The target is a bacterial metallopeptidase family protein.

Target sequence: MTRLSFPAFRTLADRLADELPPDLTRNLNGGILAVPKRVKRGGYWILGEYVEDLMGRTVYLYHGSFRELFAGEPREVWEEEIRETLMHELTHHLEALAGVDDLGQAEEEEFGPL

Starting antibody Fv, with heavy chain (HC) and light chain (LC) each numbered sequentially: VH: QVQLQESGPGLVKPSETLSLTCTVSGFSINLYPVHWVRQAPGKGLEWLGVIRGRRRTKYNTPFTSRLTISVDTSKNQFSLKLSSVTAADTAVYYCARSFSKVLDHWGQGTLVTVSS VL: EIVLTQSPDFQSVTPKEKVTITCRASQSVDYLLHWYQQKPDQSPKLLIKHADELESGIPSRFSGSGSGTDFTLTINSLEAEDAATYYCQQLDRKTLTFGQGTKLEIK

Predicted complex (target, then binder):
């Protein structure tokens, strides 16, 4: 039996994200978004994903994947796994920002035409 | 805090190019996706396109041959050029910013009339 | 392209009544469906983001619900100032689309 419904998962994820230091979400202009689907790659379930595209830099949390791995676990396990997933994906965000600041920003500043 | 303001001519002749500028304040334009949306008189909202940074654009399919969206980061502005206009392009034009998949801030809009 | 279809196109309503507007997406948008209010001669104003999250400063009589393809905007006790056109919107990785709009008028 699933401990957390999608609405409850989303509420929990929002609260945990609000507890993060603001610097971790700096320039995360797509936000942190819970979605109900499940994602499987290479034989394992993907709990979250950092995506950079035209519409911004977004961290997704895949409720369906959490359910596959943690159905029946107490809420405290869900909380810890959400925190770990957020920190993991935000590490990708910080790494991407460091790369943009070094290479992409210089390119845009140097050759930014109208 | 966050503000967007459209500017440009209110009247454009058919077959010419409609040109608008959106001046933003309260955020750096190269950090957020920014959009153009229009609304013909008495009609619904129509998304025209988006730009993020200097080079990343997407235009709504009907406009891909006529629309250019560009950025001037030194002025914190982005612009719209729509070529070969007709009376069907008469509309209120809005600029907007997106965050978290929503258009959270909009300009006041500017009416552009295409007429001889 | 994800098509958003609103219902009804138009509704004449009495103050204090409960009003329900629906938005149906042609394919799932998960919870990423948003609602805007537009009064005559004004720019659209964000009411509800992410299906059910009320934007700051919006009266609590407004609420949203739904997920996947079927979404609802509810006004629990209509005020005269709520006469406006309401639009749903989604933004995926490729495009942004609006519903065609629902106009509410006061009887």
């Amino acid at each position: 039996m699933t401990r957390l419904s999608f609405p409850a998962f989303r509420t929990l994820a929002d609260r945990l994200a609000d507890e993060l230091p603001p610097d971790l979400t700096r320039n995360l202009n797509g936000g942190i978004l819970a979605v109900p689907k499940r994602v499987k790659r290479g034989g394992y379930w993907i709990l979250g994903e950092y995506v950079e595209d035209l519409m911004g830099r977004t961290v997704y949390l895949y409720h369906g994947s959490f359910r596959e791995l943690f159905a029946g676990e107490p809420r405290e396990v869900w909380e810890e796994e959400i925190r770990e997933t957020l920190m993991h994906e935000l590490t990708h965000h910080l790494e991407a920002l460091a790369g943009v600041d070094d290479l992409g920003q210089a390119e845009e500043e140097e050759f930014g035409p109208l | 805090q966050v503000q967007l303001q459209e500017s440009g001519p209110g009247l454009v002749k058919p077959s010419e190019t409609l040109s608008l500028t959106c001046t933003v304040s309260g955020f750096s334009i190269n950090l957020y996706p920014v959009h153009w949306v229009r609304q013909a008189p008495g009609k619904g909202l129509e998304w025209l396109g988006v730009i993020r940074g200097r080079r990343r654009t997407k235009y709504n399919t009907p406009f891909t041959s006529r629309l250019t969206i560009s950025v001037d980061t030194s002025k914190n502005q982005f612009s719209l050029k729509l070529s070969s206009v007709t009376a069907a392009d008469t509309a209120v034009y809005y600029c907007a910013r997106s965050f978290s998949k929503v258009l959270d801030h909009w300009g006041q809009g500017t009416l552009v009339t295409v007429s001889s | 392209e994800i098509v958003l279809t609103q219902s009804p196109d138009f509704q004449s309503v009495t103050p204090k009544e409960k009003v329900t507007i629906t938005c149906r997406a042609s394919q799932s948008v998960d919870y990423l469906l948003h609602w805007y209010q537009q009064k005559p001669d004004q720019s659209p104003k964000l009411l509800i983001k992410h299906a059910d999250e009320l934007e700051s400063g919006i009266p609590s009589r407004f609420s949203g619900s739904g997920s996947g393809t079927d979404f609802t905007l509810t006004i629990n006790s209509l005020e005269a100032e709520d006469a406006a056109t309401y639009y749903c919107q989604q933004l995926d990785r490729k495009t942004l689309t609006f519903g065609q709009g629902t106009k509410l008028e006061i009887k």

Every effect reported here rests on a computed assessment of a predicted structure, and neither structures nor effects are measured.

The first candidate changes HC arginine 52 to tyrosine, arginine 54 to glutamate and arginine 55 to glycine. The predicted effect is strongly negative relative to the starting design. No reliable pose emerges, but losing the salt bridge from HC Arg52 to target Glu52 and adding negative charge near an acidic surface may both contribute.

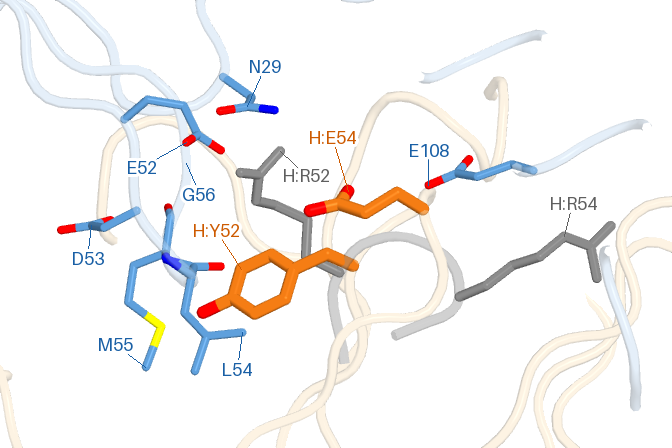
HC arginine 52 to tyrosine and arginine 54 to glutamate, overlaid on the earlier pose, with old side chains gray, new ones orange and target residues, including Glu52 and Leu54, blue. The close-ups each come from a single predicted structure, whose polar contacts are dashed; the discussion ignores those that don't recur across predictions.

Changing HC arginine 56 to isoleucine, lysine 58 to arginine and serine 100 to glycine is predicted to weaken binding. The new contacts are uncertain, although isoleucine cannot reproduce the salt bridge between HC Arg56 and target Glu52.

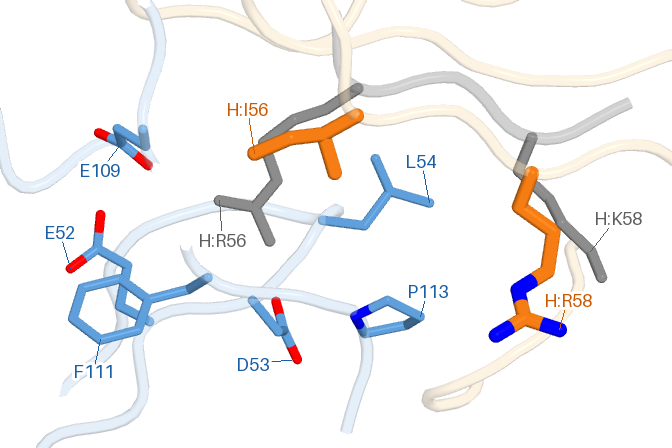
HC arginine 56 to isoleucine and lysine 58 to arginine, with target Glu52 and Leu54.

With HC proline 33 to methionine, arginine 54 to phenylalanine and serine 100 to asparagine, binding is predicted to weaken greatly. Originally, HC Pro33 rests against target Met55, and HC Ser100 hydrogen-bonds to the backbone of target Asn29 and Gly30. The candidate cannot be placed confidently, so the cause remains open.

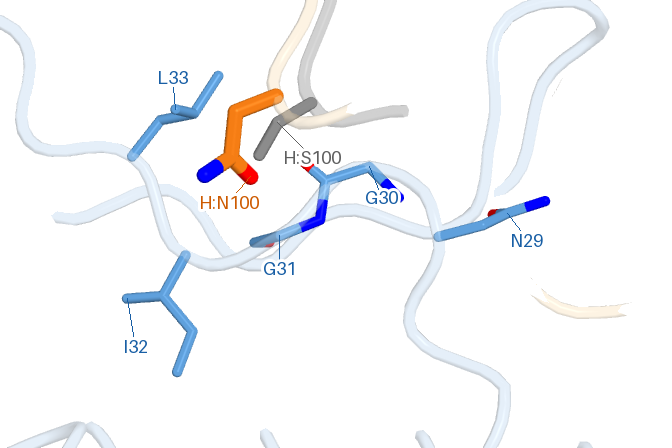
HC serine 100 to asparagine, with target Asn29, Gly30 and Gly31.

HC arginine 56 to tyrosine, phenylalanine 99 to methionine and serine 100 to arginine together have a large negative predicted effect. The pose is unresolved, but the replaced residues engage target Glu52 and Asn29, so two attachment points may be disturbed at once.

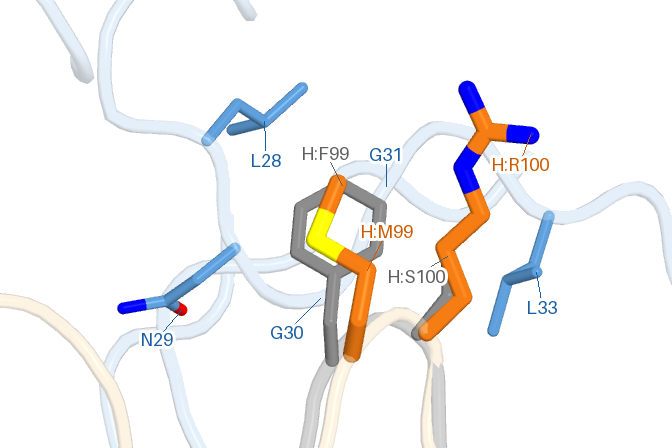
HC serine 100 to arginine and phenylalanine 99 to methionine, with target Asn29 and Gly30.

Combining HC serine 100 to tyrosine with LC aspartate 30 to valine and aspartate 92 to methionine is predicted to impair binding severely. A rigid ring may fit poorly where serine meets the target backbone at Asn29 and Gly30, though there is no dependable pose to confirm this.

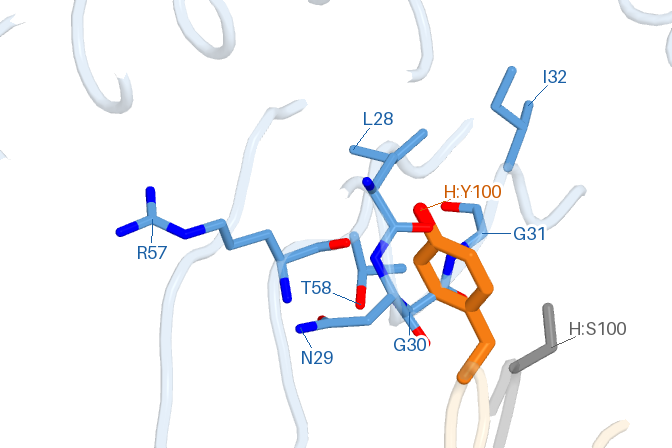
HC serine 100 to tyrosine, overlaid on the earlier pose, with target Asn29 and Gly30.

For LC threonine 95 to methionine, the predicted effect is neutral, and the starting design remains the running best. Either side chain only grazes target Met55. A salt bridge appears between HC Arg54 and target Glu108, without evident benefit.

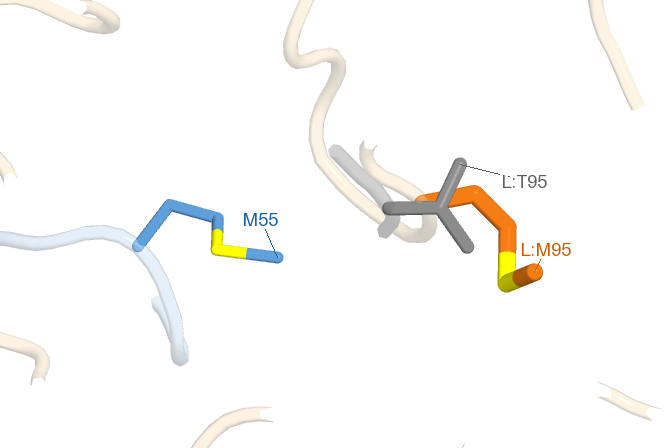
LC threonine 95 to methionine, with target Met55.

HC serine 98 to leucine is predicted to improve binding and is carried forward. Serine has no consistent target contact, whereas leucine lies against target Met55. The pose shifts: HC His35 also reaches that methionine, HC Lys101 hydrogen-bonds to target Thr58, and LC Tyr31 meets target Arg10. Better enclosure of the nonpolar methionine plausibly outweighs the loss of hydrogen bonds to the target backbone and of the salt bridge from LC Arg93 to target Asp53.

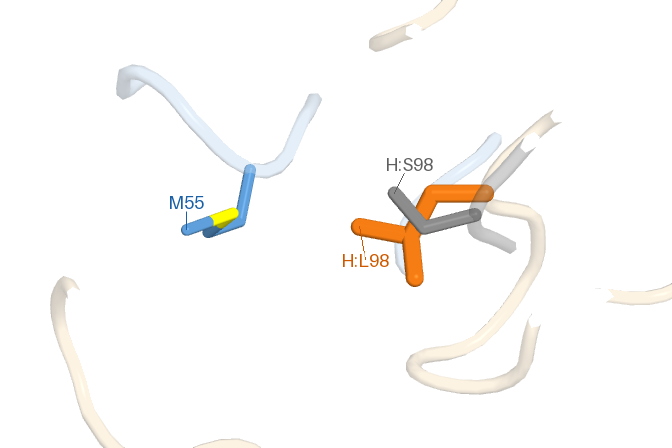
HC serine 98 to leucine, with target Met55.

On this new running best, HC arginine 52 to tyrosine and arginine 55 to glycine, plus LC arginine 93 to proline, are predicted to weaken binding sharply. Tyrosine keeps the hydrogen bond to the backbone of target Asp53 but gives up the salt bridge to target Glu52. Packing around target Leu54 and Met55 also thins, probably compounding the loss.

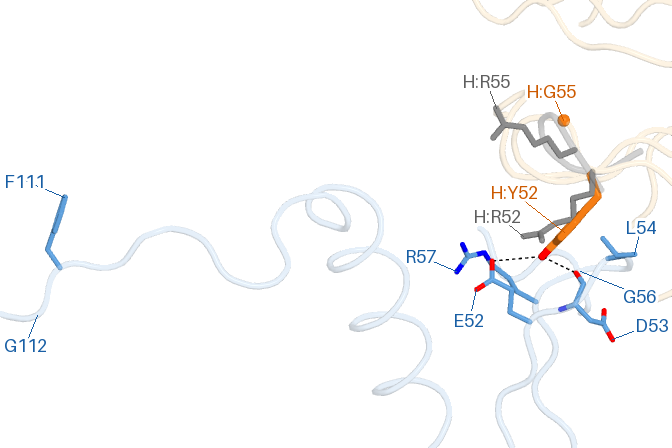
HC arginine 52 to tyrosine and arginine 55 to glycine, with target Glu52, Asp53 and Leu54.

The next candidate carries LC aspartate 30 to tyrosine, leucine 91 to valine and arginine 93 to proline. Its predicted effect is positive, and all three changes join the running best. Tyrosine covers target Val35 as well as Pro36, valine preserves contact with target Met55, and proline brushes the target's Asp53 to Met55 loop. An aromatic ring may suit the nonpolar patch better than aspartate does, but its contribution is not isolated.

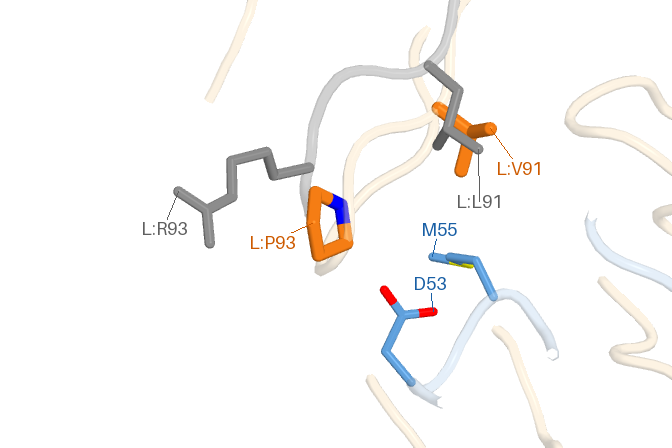
LC arginine 93 to proline and leucine 91 to valine, with target Asp53 and Met55.

HC leucine 31 to aspartate and arginine 56 to serine, with LC aspartate 92 to asparagine, are predicted to impair binding greatly. HC Asp31 keeps leucine's contacts with target Asn27 and Asn29 but not Leu97. HC Ser56 touches target Leu54 instead of pairing with target Glu52, so both nonpolar contact and charge pairing appear to suffer.

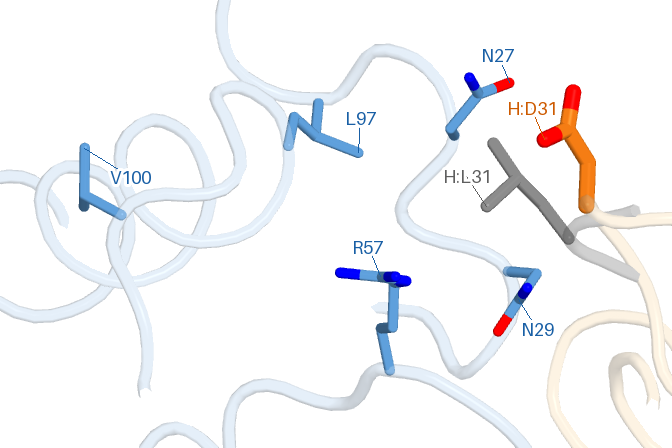
HC leucine 31 to aspartate, with target Asn27, Asn29 and Leu97.

Introducing HC arginine 52 to leucine and arginine 54 to lysine alongside LC tyrosine 31 to aspartate has a negative predicted effect. HC Leu52 retains contact with target Leu54 but loses the polar bonds to target Glu52 and Asp53. LC Asp31 trades a hydrogen bond to the backbone of target Ala34 for a salt bridge with target Arg10, which apparently does not compensate.

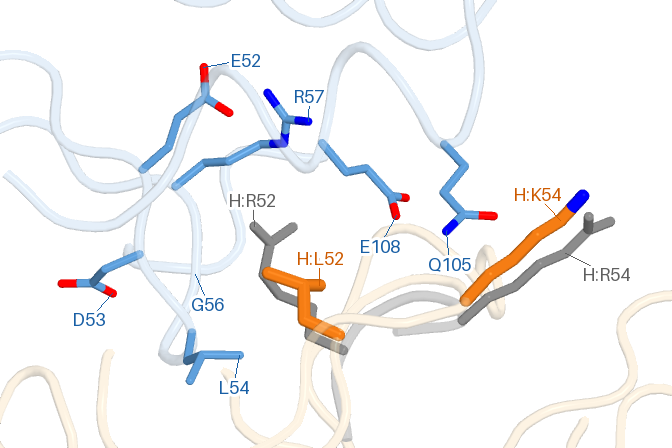
HC arginine 52 to leucine and arginine 54 to lysine, with target Glu52, Asp53 and Leu54.

A candidate with HC tyrosine 32 to methionine, HC glycine 53 to leucine and LC aspartate 52 to glutamate is predicted to weaken binding. HC Met32 still meets target Asn29, but the longer LC Glu52 loses the salt bridge to target Arg10 despite keeping its charge. Reduced packing around target Leu54 and Met55 may also matter.

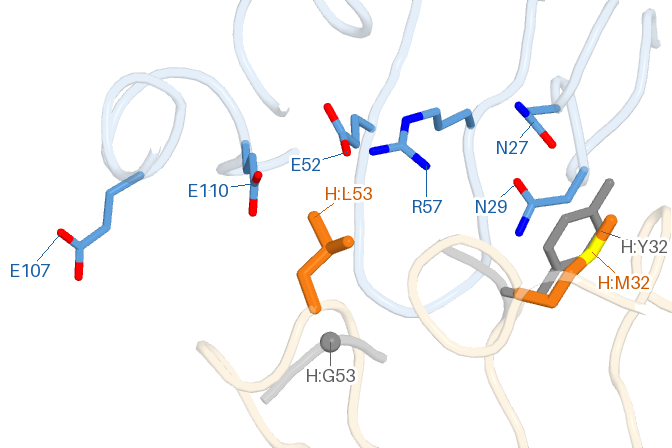
HC tyrosine 32 to methionine and glycine 53 to leucine, with target Asn29 and Arg57.

Alone, HC arginine 54 to lysine leaves predicted binding essentially unchanged and is not adopted. Arginine has no stable partner here and lysine only skims target Glu110, consistent with a peripheral position.

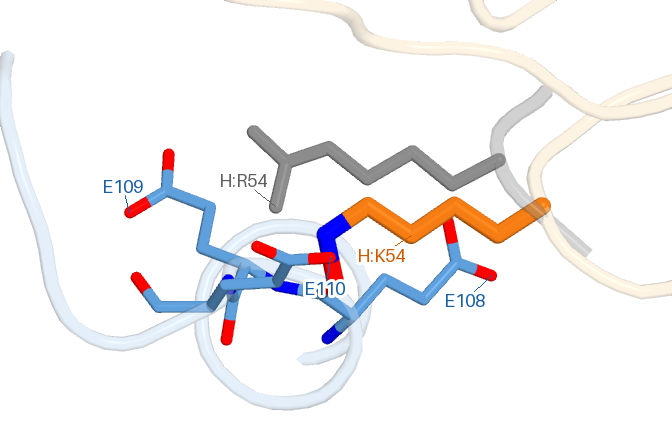
HC arginine 54 to lysine, with target Glu108, Glu109 and Glu110.

For HC arginine 52 to aspartate, phenylalanine 99 to lysine and serine 100 to alanine, the predicted effect is negative. Alanine keeps the backbone hydrogen bond to target Asn29, but lysine loses most of phenylalanine's contact there. The pose shifts, and HC Arg54 takes over the salt bridge to target Glu52 while HC Val50 leaves target Leu54 and Met55. Charge pairing alone thus seems insufficient.

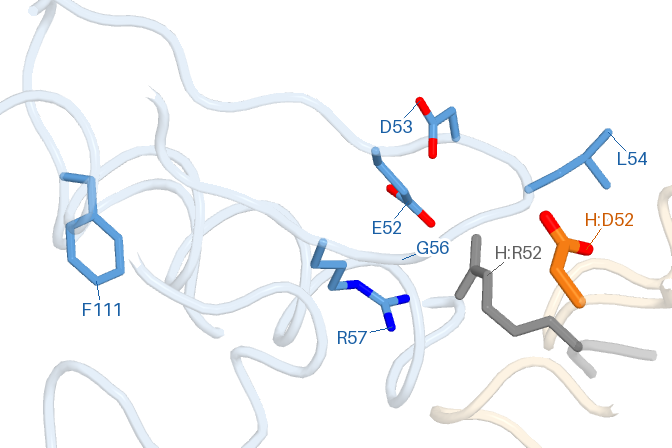
HC arginine 52 to aspartate, with target Glu52 and Leu54.

HC lysine 58 to tyrosine, with LC leucine 32 to methionine and valine 91 to tryptophan, is predicted to impair binding severely. The original residues contact target Leu54, Leu33 and Met55, respectively. Tryptophan may crowd the target methionine, though the modelled complex is too uncertain to show this.

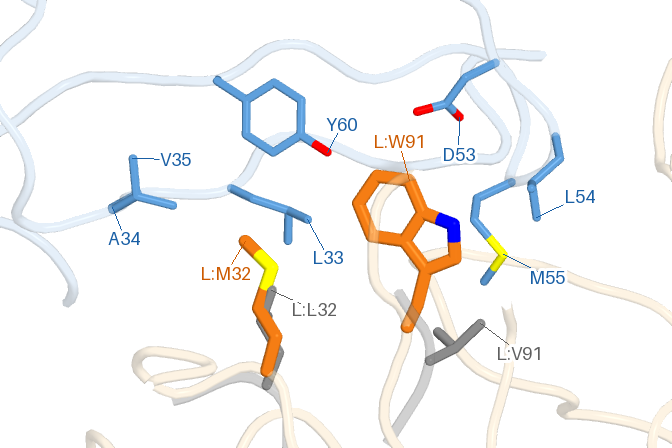
LC valine 91 to tryptophan and leucine 32 to methionine, with target Leu33 and Met55.

Changing HC leucine 31 to aspartate, arginine 54 to lysine and serine 100 to glutamine is predicted to strengthen binding, giving a new running best. HC Asp31 exchanges packing against target Asn27 and Leu97 for a salt bridge to target Arg57 and an added hydrogen bond to target Asn29. HC Gln100 keeps the backbone bond to that asparagine and reaches target Gly31, while HC Lys54 has no lasting contact. The earlier candidate with HC Asp31 lacks this salt bridge, suggesting that the aspartate's value depends on the accompanying residues.

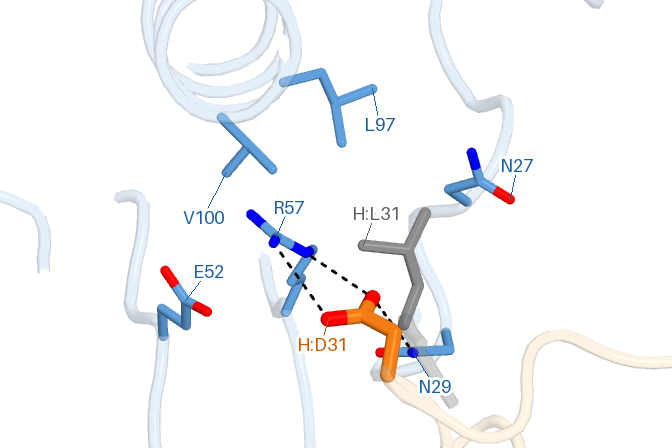
HC leucine 31 to aspartate, with target Asn29, Glu52 and Arg57.

HC arginine 56 to leucine, leucine 98 to serine and glutamine 100 to alanine have a strongly negative predicted effect. They remove, respectively, a salt bridge to target Glu52, packing against target Met55 and contact with target Gly31. HC Asp31 also loses its added hydrogen bond, so the penalty is probably shared.

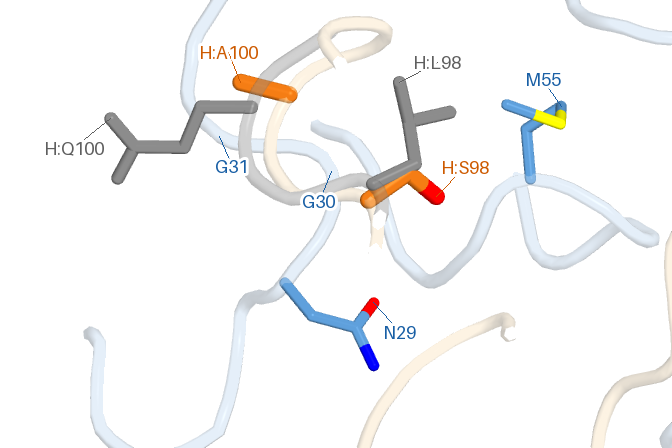
HC glutamine 100 to alanine and leucine 98 to serine, with target Gly31 and Met55.

The best design overall carries HC Asp31, Lys54, Leu98 and Gln100 with LC Tyr30, Val91 and Pro93. Its interface is confidently modelled, and it is predicted to bind far better than the starting design.

Final sequence: VH: QVQLQESGPGLVKPSETLSLTCTVSGFSINDYPVHWVRQAPGKGLEWLGVIRGKRRTKYNTPFTSRLTISVDTSKNQFSLKLSSVTAADTAVYYCARLFQKVLDHWGQGTLVTVSS VL: EIVLTQSPDFQSVTPKEKVTITCRASQSVYYLLHWYQQKPDQSPKLLIKHADELESGIPSRFSGSGSGTDFTLTINSLEAEDAATYYCQQVDPKTLTFGQGTKLEIK

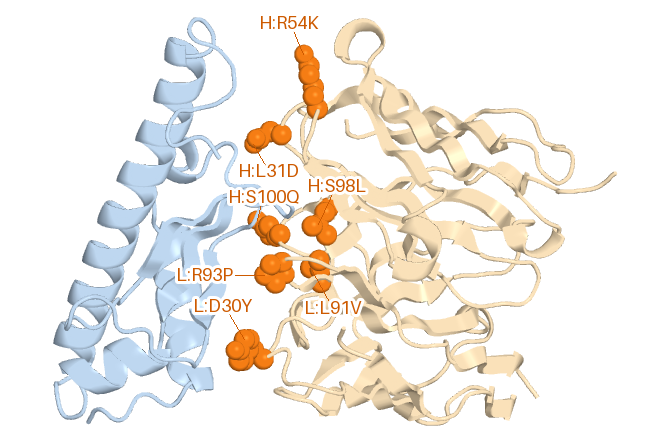
The final complex, with the target pale blue, the binder pale orange and side chains that differ from the start as orange spheres.

The predictions favor a binder that surrounds target Leu54 and Met55 with modestly sized nonpolar side chains, as at HC Pro33, Val50 and Leu98 and LC Val91. Leucine at HC 98 is the only gain traced to a single change. Beside this patch, they favor arginines at HC 52 and 56 paired with target Glu52: every candidate replacing either fares worse, though always with other changes present.

Around target Asn29, the preferred arrangement has aromatic HC Tyr32 and Phe99, a backbone hydrogen bond from HC Gln100, and HC Asp31 where it can also reach target Arg57. On the light chain, it has tyrosines at LC 30 and 31 against target Val35, Pro36 and Phe6, LC Leu32 against target Leu33, and acidic LC Asp52 and Glu53 facing target Arg10. The combined changes suggest avoiding a bulky ring at LC 91, tyrosine or arginine at HC 100, a longer acid at LC 52, and anything that loosens the packing around target Leu54 and Met55.